Interviewer: The target is a PRD domain-containing protein from Enterobacterales: MAFIRTLLEGRNITPNAVQEQMLTSHVRAMAHRSLTGEPLPEVEESLFEEISADSLEMAKAVVEQFGNLPVEEAWLLSVHFEVAKDNL

The starting antibody Fv is: VH: EVQLVQSGAEVKKPGESLKISCKGSGYTFTSYNLHWVRQAPGQRLEWMGSIRVKTGETAYNQKFKDRFVFSLDTSVSTAYLQISSLKAEDTAVYYCARKHLLGLAYWGQGTTVTVSS VL: DIQMTQSPSSVSASVGDRVTITCSASQGIYQFVNWYQQKPGKAPKLLIYHAAILHSGVPSRFSGSGSGTDFTLTISSLQPEDFATYYCQYFGSKVSTFGGGTKLEIK

Backbone model:
Amino acid sequence: MAFIRTLLEGRNITPNAVQEQMLTSHVRAMAHRSLTGEPLPEVEESLFEEISADSLEMAKAVVEQFGNLPVEEAWLLSVHFEVAKDNL
Amino acid sequence: EVQLVQSGAEVKKPGESLKISCKGSGYTFTSYNLHWVRQAPGQRLEWMGSIRVKTGETAYNQKFKDRFVFSLDTSVSTAYLQISSLKAEDTAVYYCARKHLLGLAYWGQGTTVTVSS
Amino acid sequence: DIQMTQSPSSVSASVGDRVTITCSASQGIYQFVNWYQQKPGKAPKLLIYHAAILHSGVPSRFSGSGSGTDFTLTISSLQPEDFATYYCQYFGSKVSTFGGGTKLEIK
Repeated sequence: MAFIRTLLEGRNITPNAVQEQMLTSHVRAMAHRSLTGEPLPEVEESLFEEISADSLEMAKAVVEQFGNLPVEEAWLLSVHFEVAKDNL
Repeated sequence: EVQLVQSGAEVKKPGESLKISCKGSGYTFTSYNLHWVRQAPGQRLEWMGSIRVKTGETAYNQKFKDRFVFSLDTSVSTAYLQISSLKAEDTAVYYCARKHLLGLAYWGQGTTVTVSS
Repeated sequence: DIQMTQSPSSVSASVGDRVTITCSASQGIYQFVNWYQQKPGKAPKLLIYHAAILHSGVPSRFSGSGSGTDFTLTISSLQPEDFATYYCQYFGSKVSTFGGGTKLEIK
């Protein structure tokens, strides 16, 4: 979470309390899949085509921190970053 | 403000055709996909299909492959649903909706179609 | 084809109650489930997408959970404006399916 907070601060993105709770829950699920090897179901990239490049880049950086997660994890995580971008 | 404004109510006879319009405003029309959803009186929502506005690529619910055609005029930021050979069971409210992330966040007001002899 | 079976078909509840609505998919769909609220004569309103993500502007008393085949929408403390019909939706890239709806009525 500290790494994610640093990335968000660098782009002036502040999740609200509900968004932070949902993001934390998602990251816990990623950690569980990384530790156990539990697979992520097949996910179609086309569902994520409207995600901004910077949200996807942030998500890819986080996924790289785990070292053993597939790129689909970045697509799913990027939704949480994108939702947070419009907070005042 | 994102808005989808649909054409007005239609009263038709079996065998006729109609074309419902859905005009998008307040956003870049070609950046987001549109979906068509119908609802017969007292019934559930029914997904009819989608159109990828950037490319014109369509996906239809198998049930609606025959008489239902989605199309676009991007020069006026408008999507269309054309229904041919109308039947009484086509009586419904027809909605257009715009995708936002993984859900349909923006909906038109609906177009009521009544098909009766 | 993916079927979405929603239950109950109707529920009566009082203001302040905790209400739970369920939706079951005929096969695993991970978390690609949305929830909508619809009032008579109105277009549906998106509440939850991707099983648990709260759409912008939706009150936090609404929450969603589930993965795989079984999904739940919960209203933690029912308000007068929450009496409506609720739909779940499988949201895939090329296909989508709505559940049968749950009518939430005043007890």

Where do they meet?

Designer: At target helices bearing Met22, Leu47, Val79 and His80, and a loop-rich stretch with acidic Glu44, Glu49 and Glu50. Antibody residues carry HC or LC for heavy or light chain, numbered sequentially along each; unprefixed residues are the target's. All structures and outcomes here are computed, and none has been checked by experiment.

Interviewer: The first step pairs HC Leu102Pro in CDR-H3 with LC Ser93Leu in CDR-L3. What do they replace?

Designer: HC Leu102 rests against Leu47, Phe48 and Val79, while LC Ser93 hydrogen-bonds to Glu44 and touches Leu47. Predicted affinity is much lower, and no reliable pose emerges. Proline may distort the loop, but either mutation could be responsible.

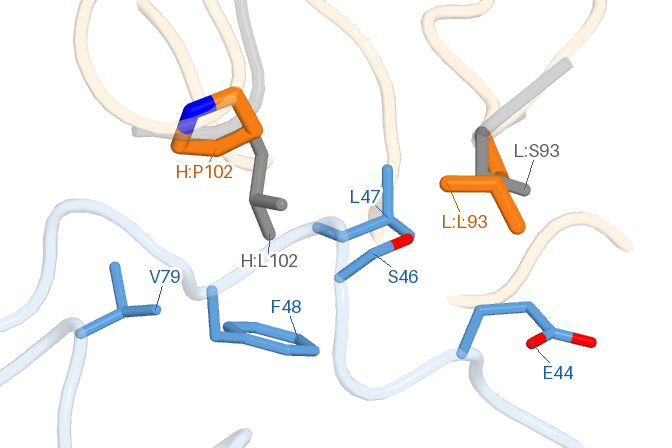
HC Leu102Pro and LC Ser93Leu near Glu44, Leu47 and Val79, with old side chains gray, new ones orange and target residues blue. Here and below, any dashes link polar atoms that lie close in one sampled model; a bond that most other predictions lack is treated as absent in the text.

Interviewer: What about HC Tyr32Arg, LC Ile53Phe and LC Ser93Ala?

Designer: HC Tyr32 in CDR-H1 lies against Glu50, LC Ile53 in CDR-L2 meets Met22 and His80, and LC Ser93 bonds to Glu44. Predicted affinity is higher, making this the incumbent, the best design so far. The phenylalanine also reaches Val79 and Val83, the arginine puts positive charge beside Glu50, and the alanine stays in contact without the hydrogen bond. Broader hydrophobic coverage and charge matching may both help.

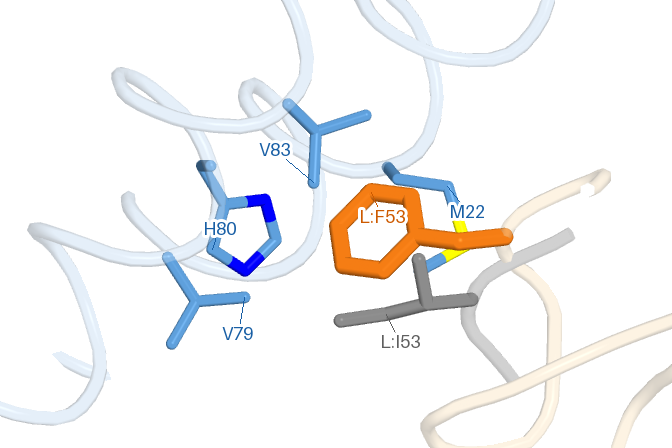
LC Ile53Phe with Met22, Val79, His80 and Val83.

Interviewer: Then HC Leu102Ile, LC Tyr30Gln and LC Ala52Glu?

Designer: HC Leu102 now touches Leu47 and Val79, LC Tyr30 in CDR-L1 touches Pro41 and Leu76, and LC Ala52 touches Met22. Predicted affinity drops sharply. The isoleucine loses Val79, and the glutamine gives up Leu76 while bonding to the Glu42 backbone. The glutamate sets a charge against nonpolar Met22, another plausible cost.

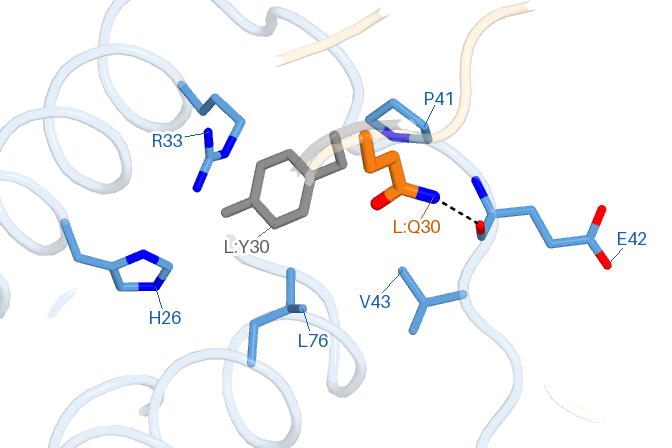
LC Tyr30Gln with Pro41, Glu42 and Leu76.

Interviewer: And HC Lys99Phe alone?

Designer: This CDR-H3 lysine hydrogen-bonds to the Leu47 backbone and forms a salt bridge with Glu50. Predicted affinity is lower. Phenylalanine touches Leu47 but can make neither polar interaction, which suggests the position needs a positively charged hydrogen-bond donor.

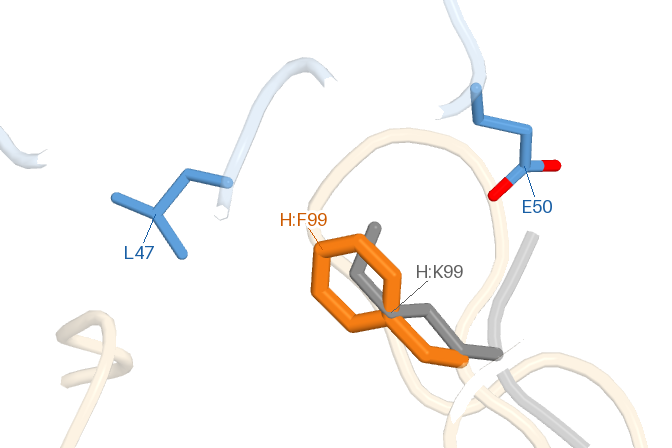
HC Lys99Phe with Leu47 and Glu50.

Interviewer: How does LC Tyr30Met fare?

Designer: The tyrosine lies against Pro41 and Leu76. With methionine, predicted affinity rises, and this becomes the incumbent. It keeps Pro41 and trades Leu76 for Val43, so a flexible nonpolar chain may fit this patch better than a rigid ring.

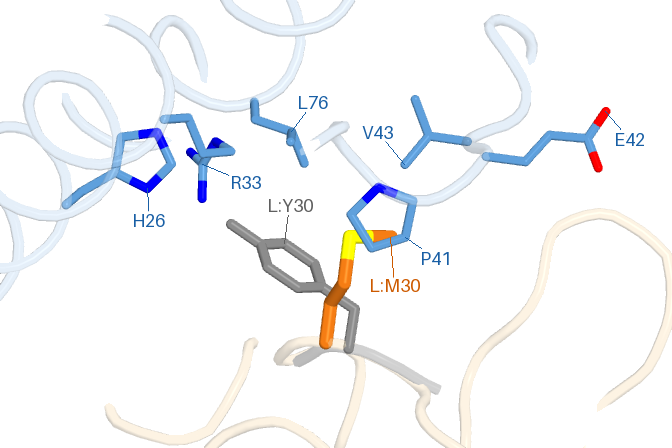
LC Tyr30Met with Pro41, Val43 and Leu76.

Interviewer: What of HC Leu101Phe, HC Leu102Lys and LC Phe53Ser?

Designer: HC Leu101 touches Glu82 and bonds through its backbone to Glu50. HC Leu102 contacts Leu47 and Val79, and LC Phe53 covers Gln19, Met22, His80 and Val83. Predicted affinity is far lower, with no dependable pose to inspect. Burying a lysine while removing an aromatic ring could disrupt the hydrophobic center.

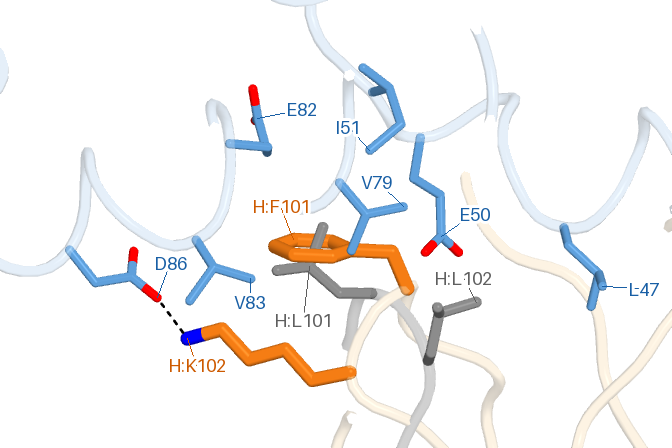
HC Leu101Phe and HC Leu102Lys near Leu47, Glu50, Val79 and Glu82.

Interviewer: Next, HC Asn33Lys with LC Phe53Met?

Designer: HC Asn33 in CDR-H1 hydrogen-bonds to Glu49, and LC Phe53 spans the patch around Met22. Predicted affinity falls. The lysine finds no stable partner, so positive charge near an acid is apparently not enough. Methionine covers much the same surface as the ring, swapping Gln19 for Val79, and its share of the loss is unclear.

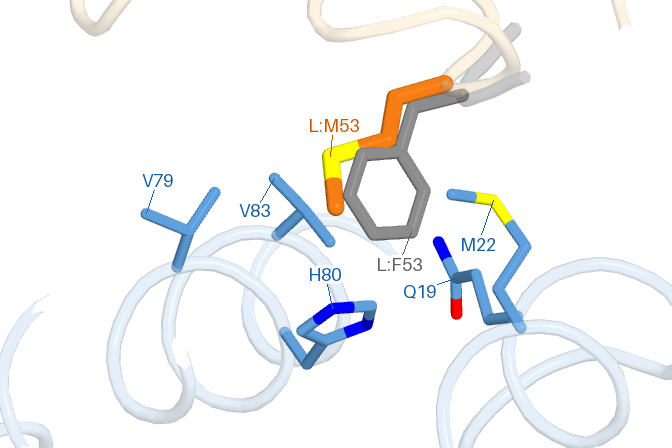
LC Phe53Met with Gln19, Met22, Val79, His80 and Val83.

Interviewer: Suppose HC Arg32Pro, HC Asn33Gly and LC Phe53Ser come together?

Designer: In the incumbent, HC Arg32 forms a salt bridge with Glu50, HC Asn33 bonds to Glu49, and LC Phe53 covers its helical patch. The result is lower predicted affinity. Proline touches Glu50 without the bridge, glycine only grazes Glu49, and serine retains just Val83. Polar and hydrophobic losses probably add up.

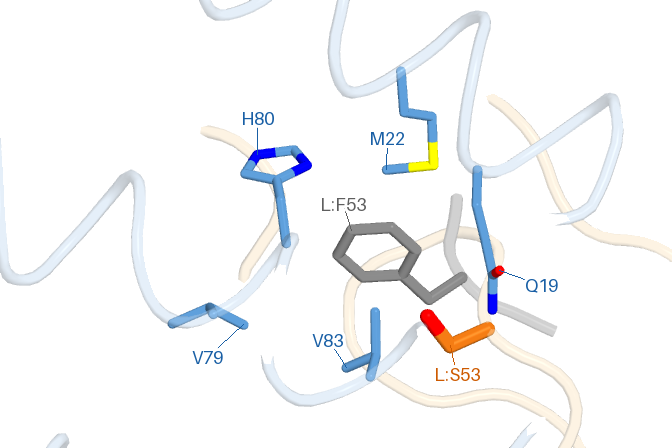
LC Phe53Ser with Gln19, Met22, His80 and Val83.

Interviewer: How about HC Leu102Pro with LC Gly92Tyr and LC Lys94Phe?

Designer: HC Leu102 sits against Leu47 and Val79. In CDR-L3, LC Gly92 brushes Leu47 and LC Lys94 brushes Glu44. Predicted affinity plunges, and no trustworthy pose forms. The new rings might crowd the interface, though the proline could suffice to explain it.

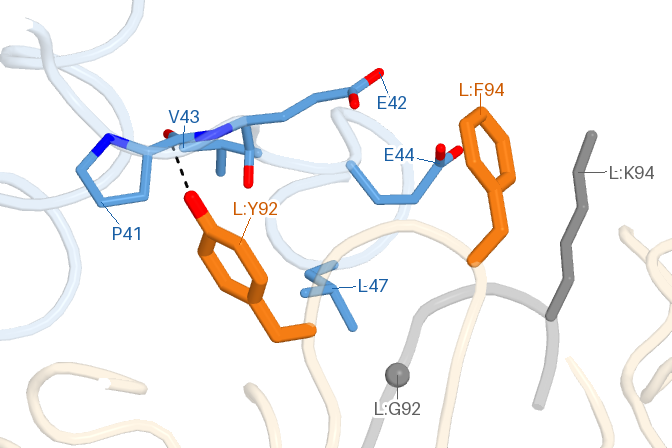
LC Gly92Tyr and LC Lys94Phe near Glu44 and Leu47.

Interviewer: And HC Leu102Phe, LC Ala52Ile and LC Ala93Lys?

Designer: The leucine meets Leu47 and Val79, LC Ala52 meets Met22, and LC Ala93 meets Glu44 and Leu47. Predicted affinity is much lower. Those contacts persist, with the phenylalanine adding Phe48 and the lysine Ser46. However, HC Lys99 loses its bond to the Leu47 backbone, so the extra bulk may displace neighbors.

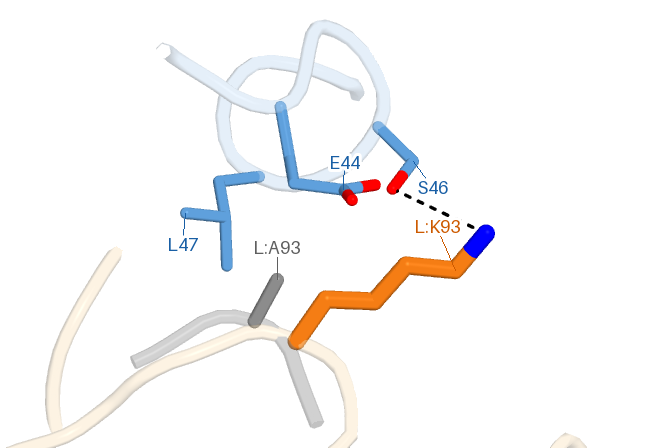
LC Ala93Lys with Glu44, Ser46 and Leu47.

Interviewer: What happens with HC Leu101Ser and HC Leu102Pro?

Designer: Between them, these leucines touch Glu82, Leu47 and Val79, with a backbone bond to Glu50. There is a steep fall in predicted affinity. Serine keeps that bond but loses Glu82, and proline makes no lasting contact. The loop seems to need its side-chain packing as well as its backbone bond.

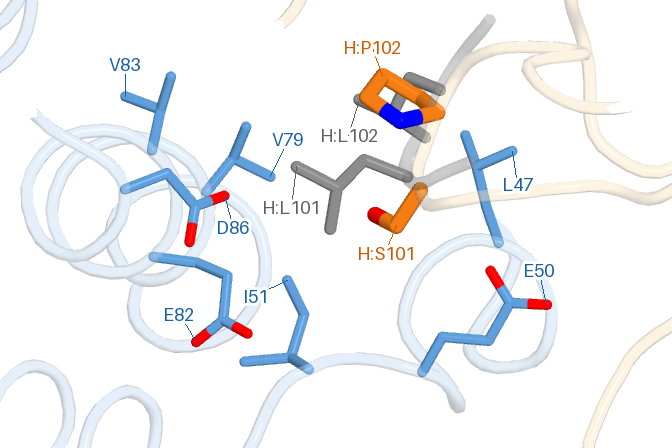
HC Leu101Ser and HC Leu102Pro with Leu47, Glu50, Val79 and Glu82.

Interviewer: Then HC Arg52Ser with LC Phe32Asn?

Designer: HC Arg52 in CDR-H2 forms a salt bridge with Glu49, and LC Phe32 in CDR-L1 nestles among Val43, Leu47, Phe48 and Leu76. Predicted affinity ends up far lower. The serine loses contact, the asparagine bonds to Glu44 instead, and the pose moves, weakening CDR-L2's contact with the helices. Both original residues plausibly act as anchors.

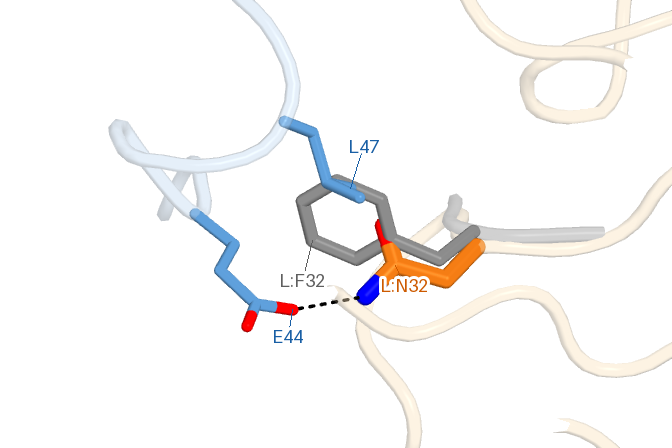
LC Phe32Asn with Glu44 and Leu47, the old binder overlaid on the new pose.

Interviewer: What about HC Arg52Asn, LC Ala52Phe and LC Phe53His?

Designer: The arginine pairs with Glu49, and both light-chain residues touch Met22, with LC Phe53 also reaching Gln19, His80 and Val83. Predicted affinity declines. The asparagine loses Glu49. The new phenylalanine reaches Met22 and His80, while histidine trades Gln19 and Met22 for Val79. That rearrangement probably fails to offset the missing salt bridge.

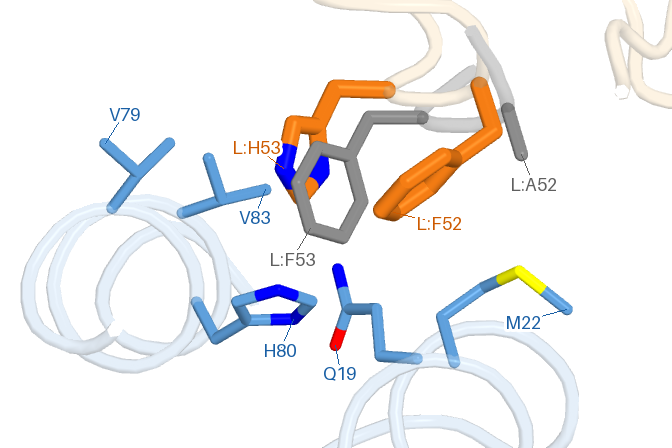
LC Ala52Phe and LC Phe53His with Met22, Val79, His80 and Val83.

Interviewer: And HC Lys99Arg with HC His100Asn?

Designer: HC Lys99 engages the Leu47 backbone and Glu50, while HC His100 only skims Glu50 and Asp86. Predicted affinity is higher, giving a new incumbent. Arginine keeps the lysine's interactions and adds a salt bridge to Glu49, and HC Leu101 gains packing against Glu50 and Ile51. Arginine's broad charged group is the likelier cause, since the asparagine hardly contacts the target, but neither mutation is isolated.

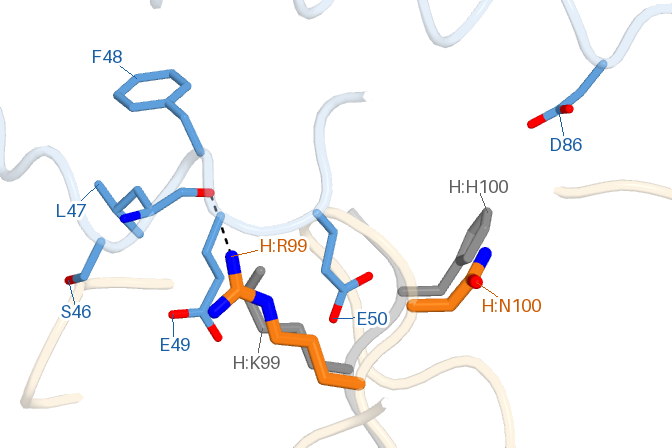
HC Lys99Arg and HC His100Asn with Leu47, Glu49, Glu50 and Asp86.

Interviewer: How do HC Leu101Ala and LC Ser56Ile fare?

Designer: HC Leu101 lies against Glu50, Ile51 and Glu82, with its backbone bond to Glu50. LC Ser56 in CDR-L2 has no regular contact. Predicted affinity is much lower. Alanine scarcely reaches Ile51 and Glu82, and isoleucine merely brushes Asp86. The bridges from HC Arg32 to Glu50 and HC Arg99 to Glu49 also vanish, so the leucine may brace that network.

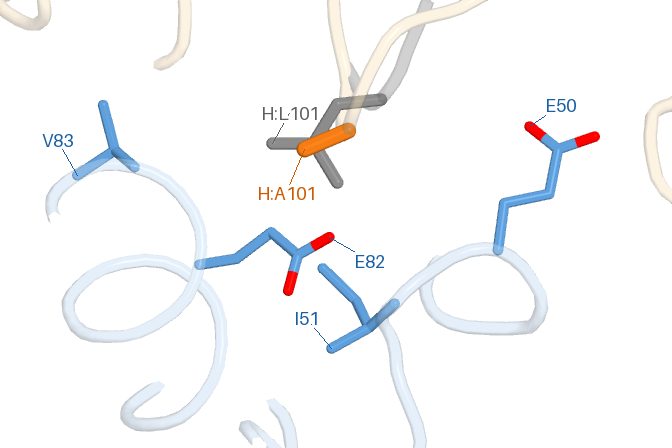
HC Leu101Ala with Glu50, Ile51 and Glu82.

Interviewer: Which design is best overall?

Designer: The one carrying HC Tyr32Arg, Lys99Arg and His100Asn, with LC Tyr30Met, Ile53Phe and Ser93Ala. Its predicted affinity is far higher than at the start, though the modelled interface is only moderately confident.

Its sequence is: VH: EVQLVQSGAEVKKPGESLKISCKGSGYTFTSRNLHWVRQAPGQRLEWMGSIRVKTGETAYNQKFKDRFVFSLDTSVSTAYLQISSLKAEDTAVYYCARRNLLGLAYWGQGTTVTVSS VL: DIQMTQSPSSVSASVGDRVTITCSASQGIMQFVNWYQQKPGKAPKLLIYHAAFLHSGVPSRFSGSGSGTDFTLTISSLQPEDFATYYCQYFGAKVSTFGGGTKLEIK

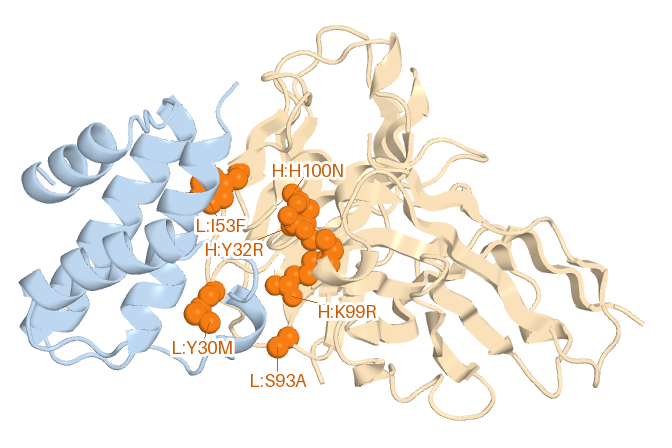
The final complex, with the target pale blue, the binder pale orange and side chains that differ from the start as orange spheres.

Interviewer: So what does this target want?

Designer: The predictions favor a hydrophobic center flanked by matched charges. That means leucines at HC 101 and 102, phenylalanine at LC 32 against Leu47, phenylalanine at LC 53 across the helices, and flexible methionine at LC 30. Glu49 and Glu50 suit arginines at HC 32, 52 and 99, with HC Asn33 supplying a hydrogen bond. Small alanines fit at LC 52 and 93.

They disfavor removing those salt bridges, making the aromatic anchors small and polar, or replacing either CDR-H3 leucine. Every step that alters one of those leucines lowers predicted affinity greatly, although always alongside other mutations.